The target is the Spermatogenesis-associated protein 20-like TRX domain-containing protein, with the sequence: MPNRLAKETSPYLLQHAENPVDWYPWGEEATSLARLRNKPILLSIGYSACHWCHVMERESFEDHTVAALMNELFVNVKVDREERPDIDQIYMKAVQAMTGGGGWPLTAFLTPEGTPFYGGTYFPPVPHQGIPSFTQVLRAAADAYKTRPDDVRGPGRKVISSNQKSICSDKGN

The starting binder is a nanobody, numbered sequentially rather than by an antibody scheme: QVQLQESGGGLVQAGGSLRLSCAASGNILSTYAMGWYRQAPGKEREFVAAITPTGRTYYADSVKGRFTISRDNAKNTVYLQMNSLKPEDTAVYYCASDYGPYWGQGTQVTVSS

Structure prediction before any mutation:
């Protein structure tokens, strides 16, 4: 059964419509669901010509067991940077601040209000050269969301003020 | 590294039942999503069923209503109950976890008509 990306027009988003991951486009439905279920958002950003975006899709987003974990832990949002360069710019800056590097695929973990608290770019299916596996990252991000103090997970106040100064703060520790 | 051992396969008549087991080398079921896959001769490996750490289940359309995935955390074992078996269910069945592309050795299921 296709996910919600099947109703989009972006070729990059349509490419992911048959993934077992329950992808949402960026919008109110995804953020409302994240608030309702008290789940973090997994934001994945890429574009049609991105080689590593397609590698990550094959290795992880097409894997039904990995997708089952993603669907349990997160509200999963896919963005085409060519459709939404504004969203790409905001979260690319956040990941660069967190990790010192950036690029696509971009993987950011957000509170339901859109505050980034964890992120990176490409994650392999098994640990490689000091990079954790994608599912290790998924569990770490979900655990960080559940165990963070309420002021880190609070409403959008930190999102608004943090987007300019401390987007990816390690405030939780 | 997790080691997975499938068992419970065999020869069964169409309409019959089998239960497959996947024993894991560690206390991992409360942490990892687990899945069953199968590969028939000359075909690519395909998804059959998955179960998450909290017990949410997923099934391929071809097996919905006939197969049930379950787990026993105390035994660190995942099961696949296969009912109403058909000749097209004949395959080697593999267990996998969400941690990388590691597979068990597989167990053969053969469904005679």
């Amino acid at each position: 059964m296709p996910n919600r990306l099947a109703k989009e027009t972006s070729p990059y988003l349509l490419q992911h419509a048959e993934n077992p991951v329950d992808w949402y486009p960026w919008g109110e439905e995804a953020t409302s669901l994240a608030r309702l279920r008290n789940k973090p958002i997994l934001l994945s950003i890429g574009y049609s010509a991105c080689h590593w975006c397609h590698v990550m899709e094959r290795e992880s987003f097409e894997d039904h067991t990995v997708a089952a974990l993603m669907n349990e832990l997160f509200v999963n949002v896919k963005v085409d940077r060519e459709e939404r360069p504004d969203i790409d710019q905001i979260y690319m800056k956040a990941v660069q601040a967190m990790t010192g590097g950036g690029g696509w695929p971009l993987t950011a973990f957000l509170t339901p209000e859109g505050t980034p608290f964890y992120g990176g770019t490409y994650f392999p299916p098994v640990p490689h050269q000091g990079i954790p596996s994608f599912t290790q990252v998924l569990r770490a991000a979900a655990d960080a969301y559940k165990t963070r103090p309420d002021d880190v997970r609070g409403p959008g106040r930190k999102v608004i003020s943090s987007n300019q100064k401390s987007i990816c703060s390690d405030k939780g520790n | 590294q997790v080691q997975l051992q499938e068992s419970g396969g065999g020869l069964v008549q169409a309409g019959g039942s089998l239960r497959l087991s996947c024993a894991a080398s560690g206390n991992i079921l409360s942490t990892y999503a687990m899945g069953w896959y199968r590969q028939a001769p000359g075909k690519e490996r395909e998804f059959v069923a998955a179960i998450t750490p909290t017990g949410r289940t997923y099934y391929a359309d071809s097996v919905k209503g006939r197969f049930t995935i379950s787990r026993d955390n105390a035994k660190n074992t995942v099961y696949l109950q296969m009912n109403s078996l058909k000749p097209e269910d004949t395959a080697v069945y593999y267990c996998a976890s969400d941690y990388g592309p590691y597979w068990g050795q597989g167990t053969q299921v053969t469904v005679s008509s």

The site comprises a helical stretch of the target from His64 to Glu72, a neighbouring helix bearing Thr135 and Arg139, and a loop containing Pro125 and Val126. The binder's framework and CDR2 lie along the first stretch, CDR1 meets Arg139, and CDR3 reaches both helices and the loop. All structures and effects described here are model predictions, untested by experiment. Each mutant is compared with the incumbent, the best design up to that point.

Y102S, in CDR3, ranks far lower. The binder's Tyr102 rests against the target's Val126, and with serine no reliable complex is predicted. The small polar side chain probably cannot replace the ring as a cover for this hydrophobic residue.

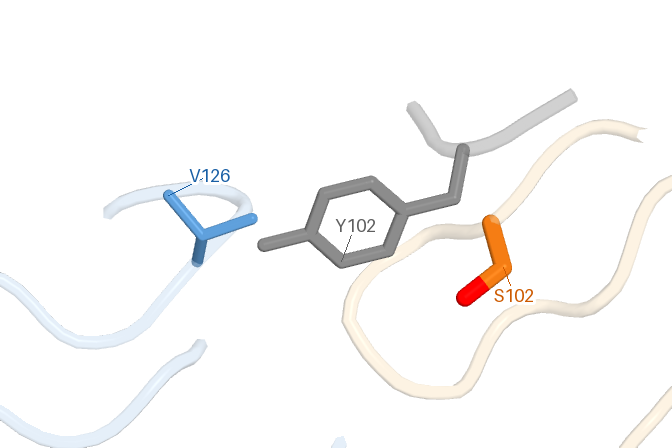
Y102S beside the target's Val126, with the mutant laid onto the earlier pose (old side chain gray, new one orange, target residues blue). In every panel, a dashed line is a polar contact in that particular model; only those that persist from model to model count as bonds in the text.

T31H, in CDR1, ranks higher and becomes the incumbent. Thr31 lies against the target's Arg139 and hydrogen-bonds to it through the backbone. Histidine keeps the bond but loses the packing, so the contacts do not explain the gain.

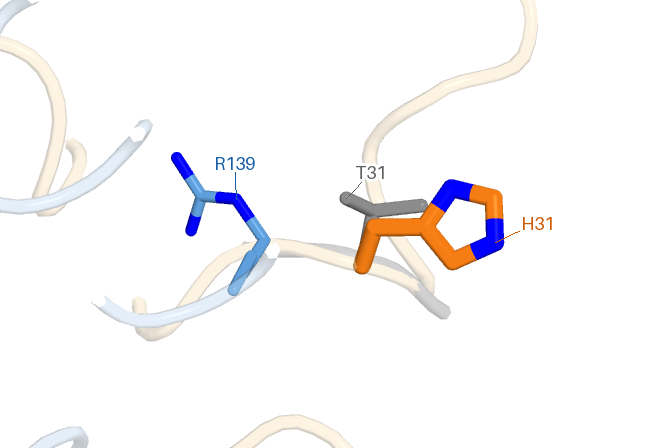
T31H beside the target's Arg139.

G35Y is predicted to be severely damaging. Gly35 of CDR1 only grazes the target's Thr65, and the tyrosine mutant has no dependable binding mode. The likely cause is crowding, since a glycine position may offer no room for a ring.

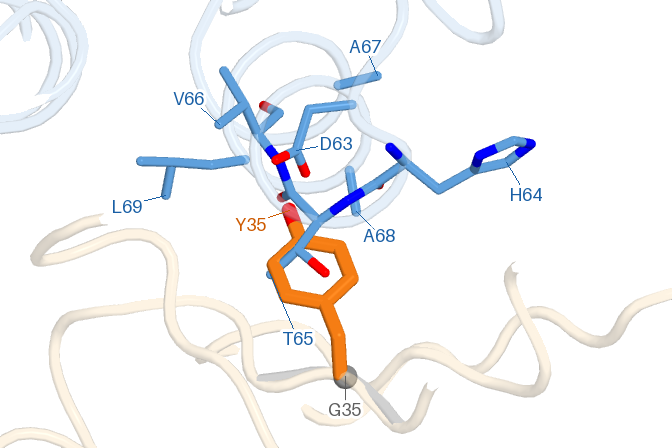
G35Y laid onto the earlier pose, with target residues Asp63 to Leu69.

D98E is predicted to bind far worse. Asp98 of CDR3 nestles among the target's Thr65, Val66, Leu69 and Thr135, hydrogen-bonds to Thr135 and forms a salt bridge with Arg139. Glutamate retains the charge but yields no credible complex, suggesting that an extra methylene is too much for this enclosed position.

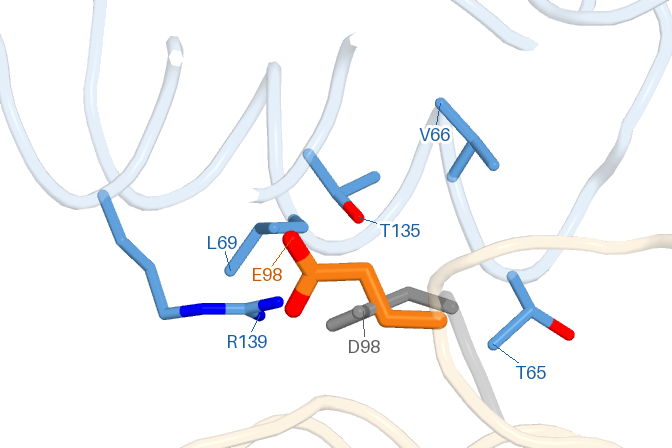
D98E laid onto the earlier pose, with the target's Thr65, Val66, Leu69, Thr135 and Arg139.

T54G, in CDR2, is predicted to be advantageous and is carried forward. Thr54 touches the target's Glu72 and hydrogen-bonds to it through both side chain and backbone, whereas glycine keeps only the backbone bond. Lost contacts cannot account for a gain, but glycine may let the loop turn with less strain.

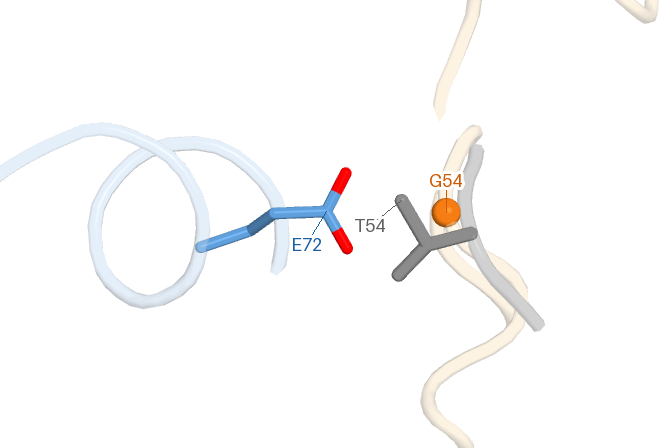
T54G beside the target's Glu72.

With T52K, the design ranks far lower. Thr52 of CDR2 fits against the target's Ala68 and Glu72 and hydrogen-bonds to the latter. Although lysine could in principle pair with that glutamate, the mutant cannot be placed with confidence. Its long side chain presumably does not fit where the short hydroxyl-bearing one does.

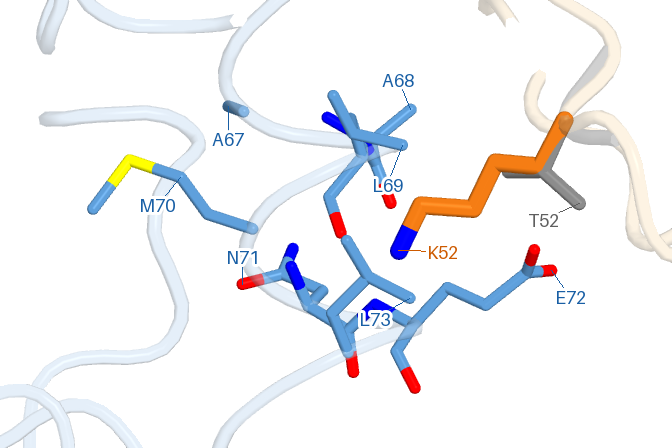
T52K laid onto the earlier pose, with target residues Ala67 to Leu73.

A50F is predicted to bind much worse. Ala50 of CDR2 makes only faint contact with the target's His64 and Ala68, and phenylalanine leaves the complex without a reliable geometry. As at position 35, light contact seems to mean a close approach with little spare room.

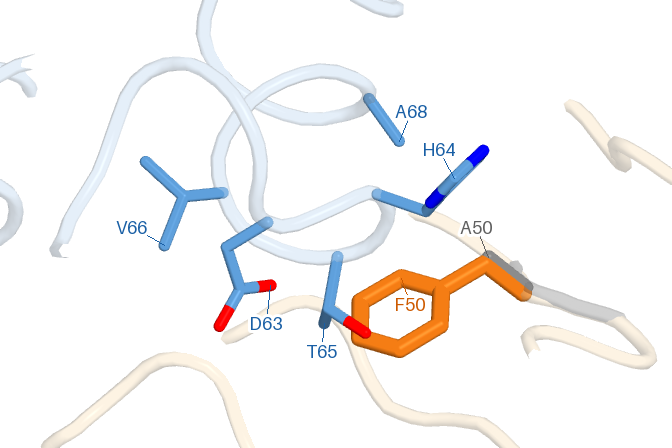
A50F laid onto the earlier pose, with the target's Asp63, His64, Thr65, Val66 and Ala68.

D98N also ranks far lower. Asparagine nearly matches the binder's aspartate in size but cannot form its salt bridge with the target's Arg139, and no convincing complex emerges. Taken with D98E, this suggests that the position needs both negative charge and short reach.

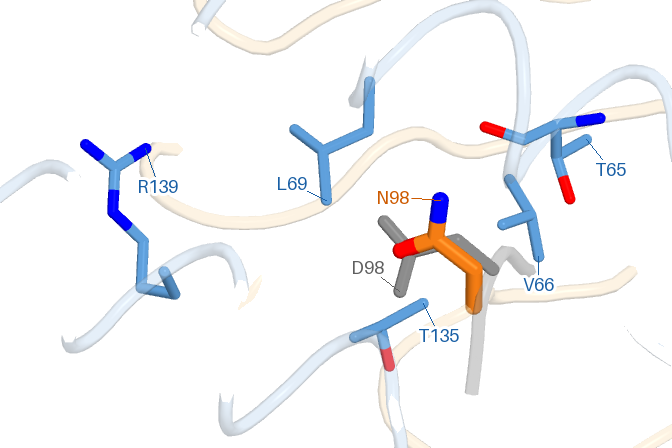
D98N with the target's Thr65, Val66, Leu69, Thr135 and Arg139.

The CDR3 substitution P101I is predicted to be highly damaging. Pro101 merely brushes the target's Pro125 and Val126, yet the isoleucine mutant has no well-defined placement. Proline may matter chiefly by restraining the backbone between the binder's Asp98 and Tyr102.

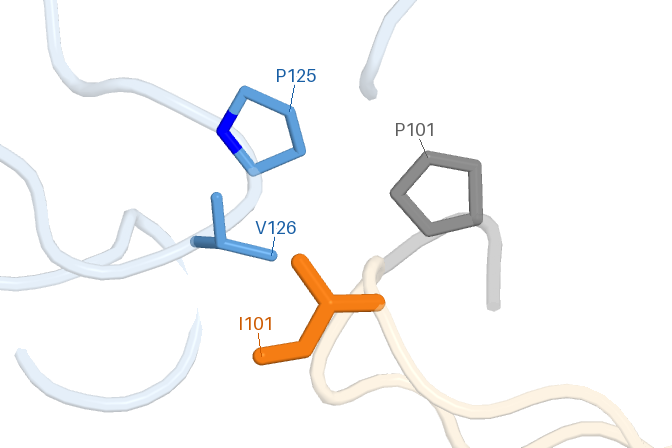
P101I laid onto the earlier pose, with the target's Pro125 and Val126.

Y32F is predicted to be tolerated, ranking level with the incumbent, which is retained. Either ring at this CDR1 position lies against the target's Arg139, so the hydroxyl appears dispensable.

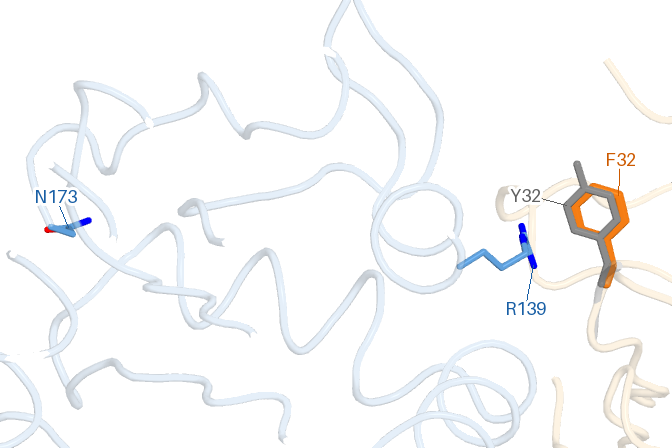
Y32F with the target's Arg139 and Asn173.

Y99D, in CDR3, ranks higher and joins T31H and T54G in the incumbent. Tyr99 leans on the target's Pro127, while aspartate makes only light contact with Pro125, Ser133, Thr135 and Arg139. A small acidic residue may suit this polar patch near a positive charge, although no new salt bridge is modelled.

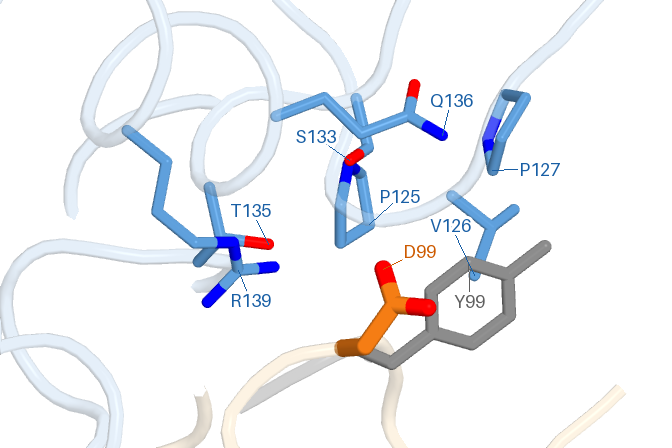
Y99D with the target's Pro125, Val126, Pro127, Ser133, Thr135, Gln136 and Arg139.

P101Y is predicted to bind far worse. Where proline skims the target's Pro125 and Val126, tyrosine skims only Val126. The binder's Tyr37 gains a hydrogen bond to the target's Asp63, but its Ala33 and Tyr102 lose their packing against Thr65 and Val126, respectively. These scattered changes suggest a shifted binder and, like P101I, fit a structural role for proline.

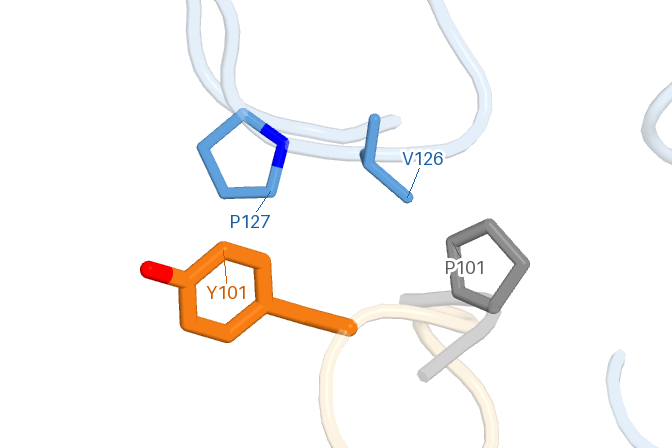
P101Y with the target's Val126 and Pro127, the old binder laid onto the new pose.

G35Y, repeated in an incumbent that now carries T54G and Y99D, again ranks far lower. Glycine's slight contact with the target's Thr65 gives way to an uncertain binding mode, so the intervening substitutions do not appear to relieve the presumed crowding.

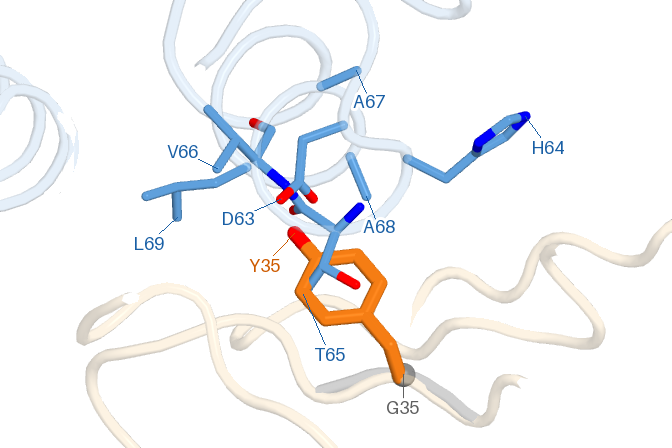
G35Y laid onto the earlier pose, with target residues Asp63 to Leu69.

S97L, in CDR3, is predicted to be strongly damaging. Serine and leucine alike make marginal contact with the target's Thr65, but the surroundings change. The binder's Asp99 gains hydrogen bonds to the target's Ser133 and Thr135, and Pro101 settles against Val126. Meanwhile, the binder's Ala33 loses its packing with Thr65 and Leu69, and Asp98 its backbone bond to Thr135. Leucine's bulk may lift the binder off the helix, a cost that the new bonds do not repay.

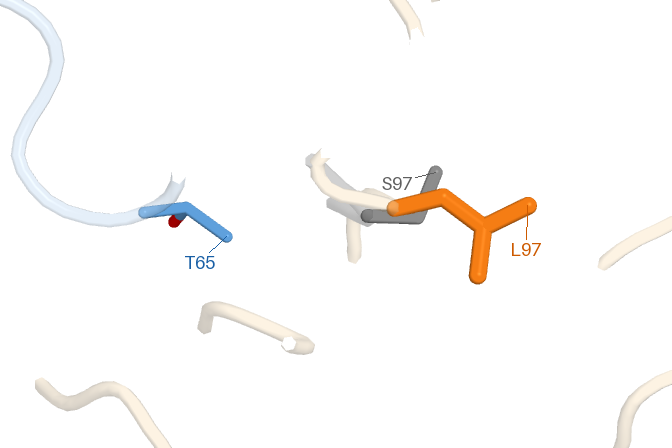
S97L beside the target's Thr65.

Y58F, in CDR2, leaves the ranking essentially unchanged and is not adopted. Both rings cover the target's Ala68, which suggests that the hydroxyl adds little. The binder's Arg56 gains a hydrogen bond to the backbone of the target's Asn71 but also approaches the like-charged Lys39, and these effects may cancel.

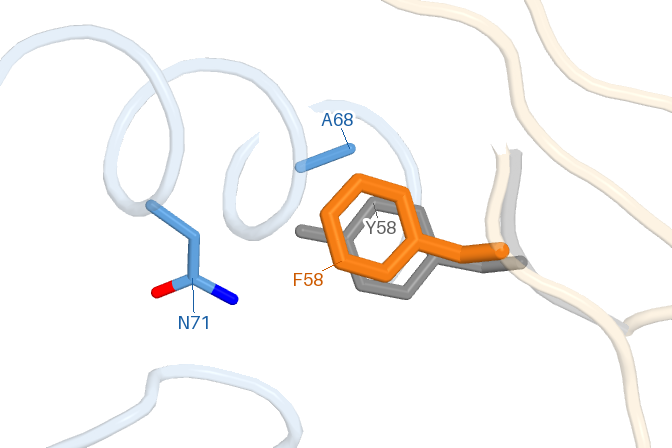
Y58F with the target's Ala68 and Asn71.

Y32R is predicted to be neutral, and the incumbent stands. The ring's packing against the target's Arg139 is replaced by a close approach of like charges, and the binder's Asp98 loses its backbone bond to Thr135. The contacts do not explain why this costs so little, but together with Y32F the result marks position 32 as permissive.

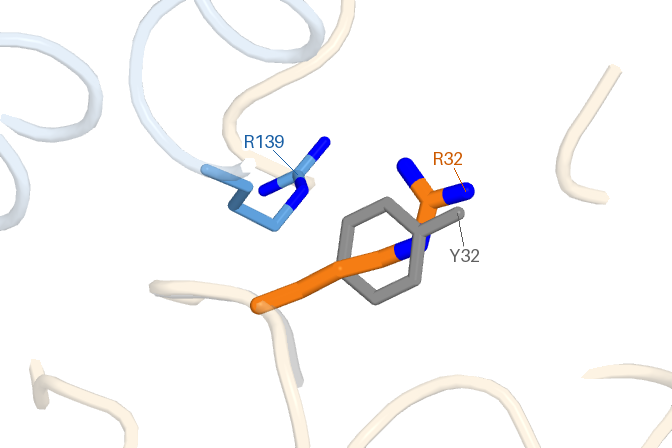
Y32R beside the target's Arg139.

The best design overall carries T31H, T54G and Y99D, ranks far higher than the starting nanobody and has a confidently predicted interface. Its sequence is: QVQLQESGGGLVQAGGSLRLSCAASGNILSHYAMGWYRQAPGKEREFVAAITPGGRTYYADSVKGRFTISRDNAKNTVYLQMNSLKPEDTAVYYCASDDGPYWGQGTQVTVSS

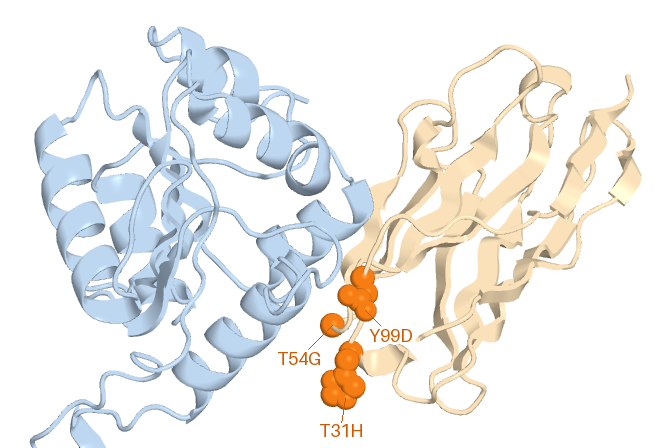
The final complex, with the target pale blue, the binder pale orange and the side chains that differ from the start as orange spheres.

For this target, the predictions favor a binder that lies close along the helix from His64 to Glu72 and anchors CDR3 beside it. Position 98 calls for aspartate, short and charged, to pair with the target's Arg139. Tyr102 supplies a ring to cover the target's Val126, with Pro101 probably holding the loop in shape. A short hydrogen-bonding residue at 52 and the backbone at 54 engage the target's Glu72, while either ring tried at 58 covers Ala68. The binder's Ala33, Tyr37, Phe47 and Pro53 complete the modelled contact with this helix, although they were not varied.

Histidine at 31, glycine at 54 and aspartate at 99 are each favored even though they give up packing, and position 32 accepts tyrosine, phenylalanine or arginine. The predictions argue against lengthening or neutralizing Asp98, replacing Pro101, shrinking Tyr102 to serine, and introducing large side chains at 35, 50, 52 or 97, where small residues appear to let the binder sit close to the target.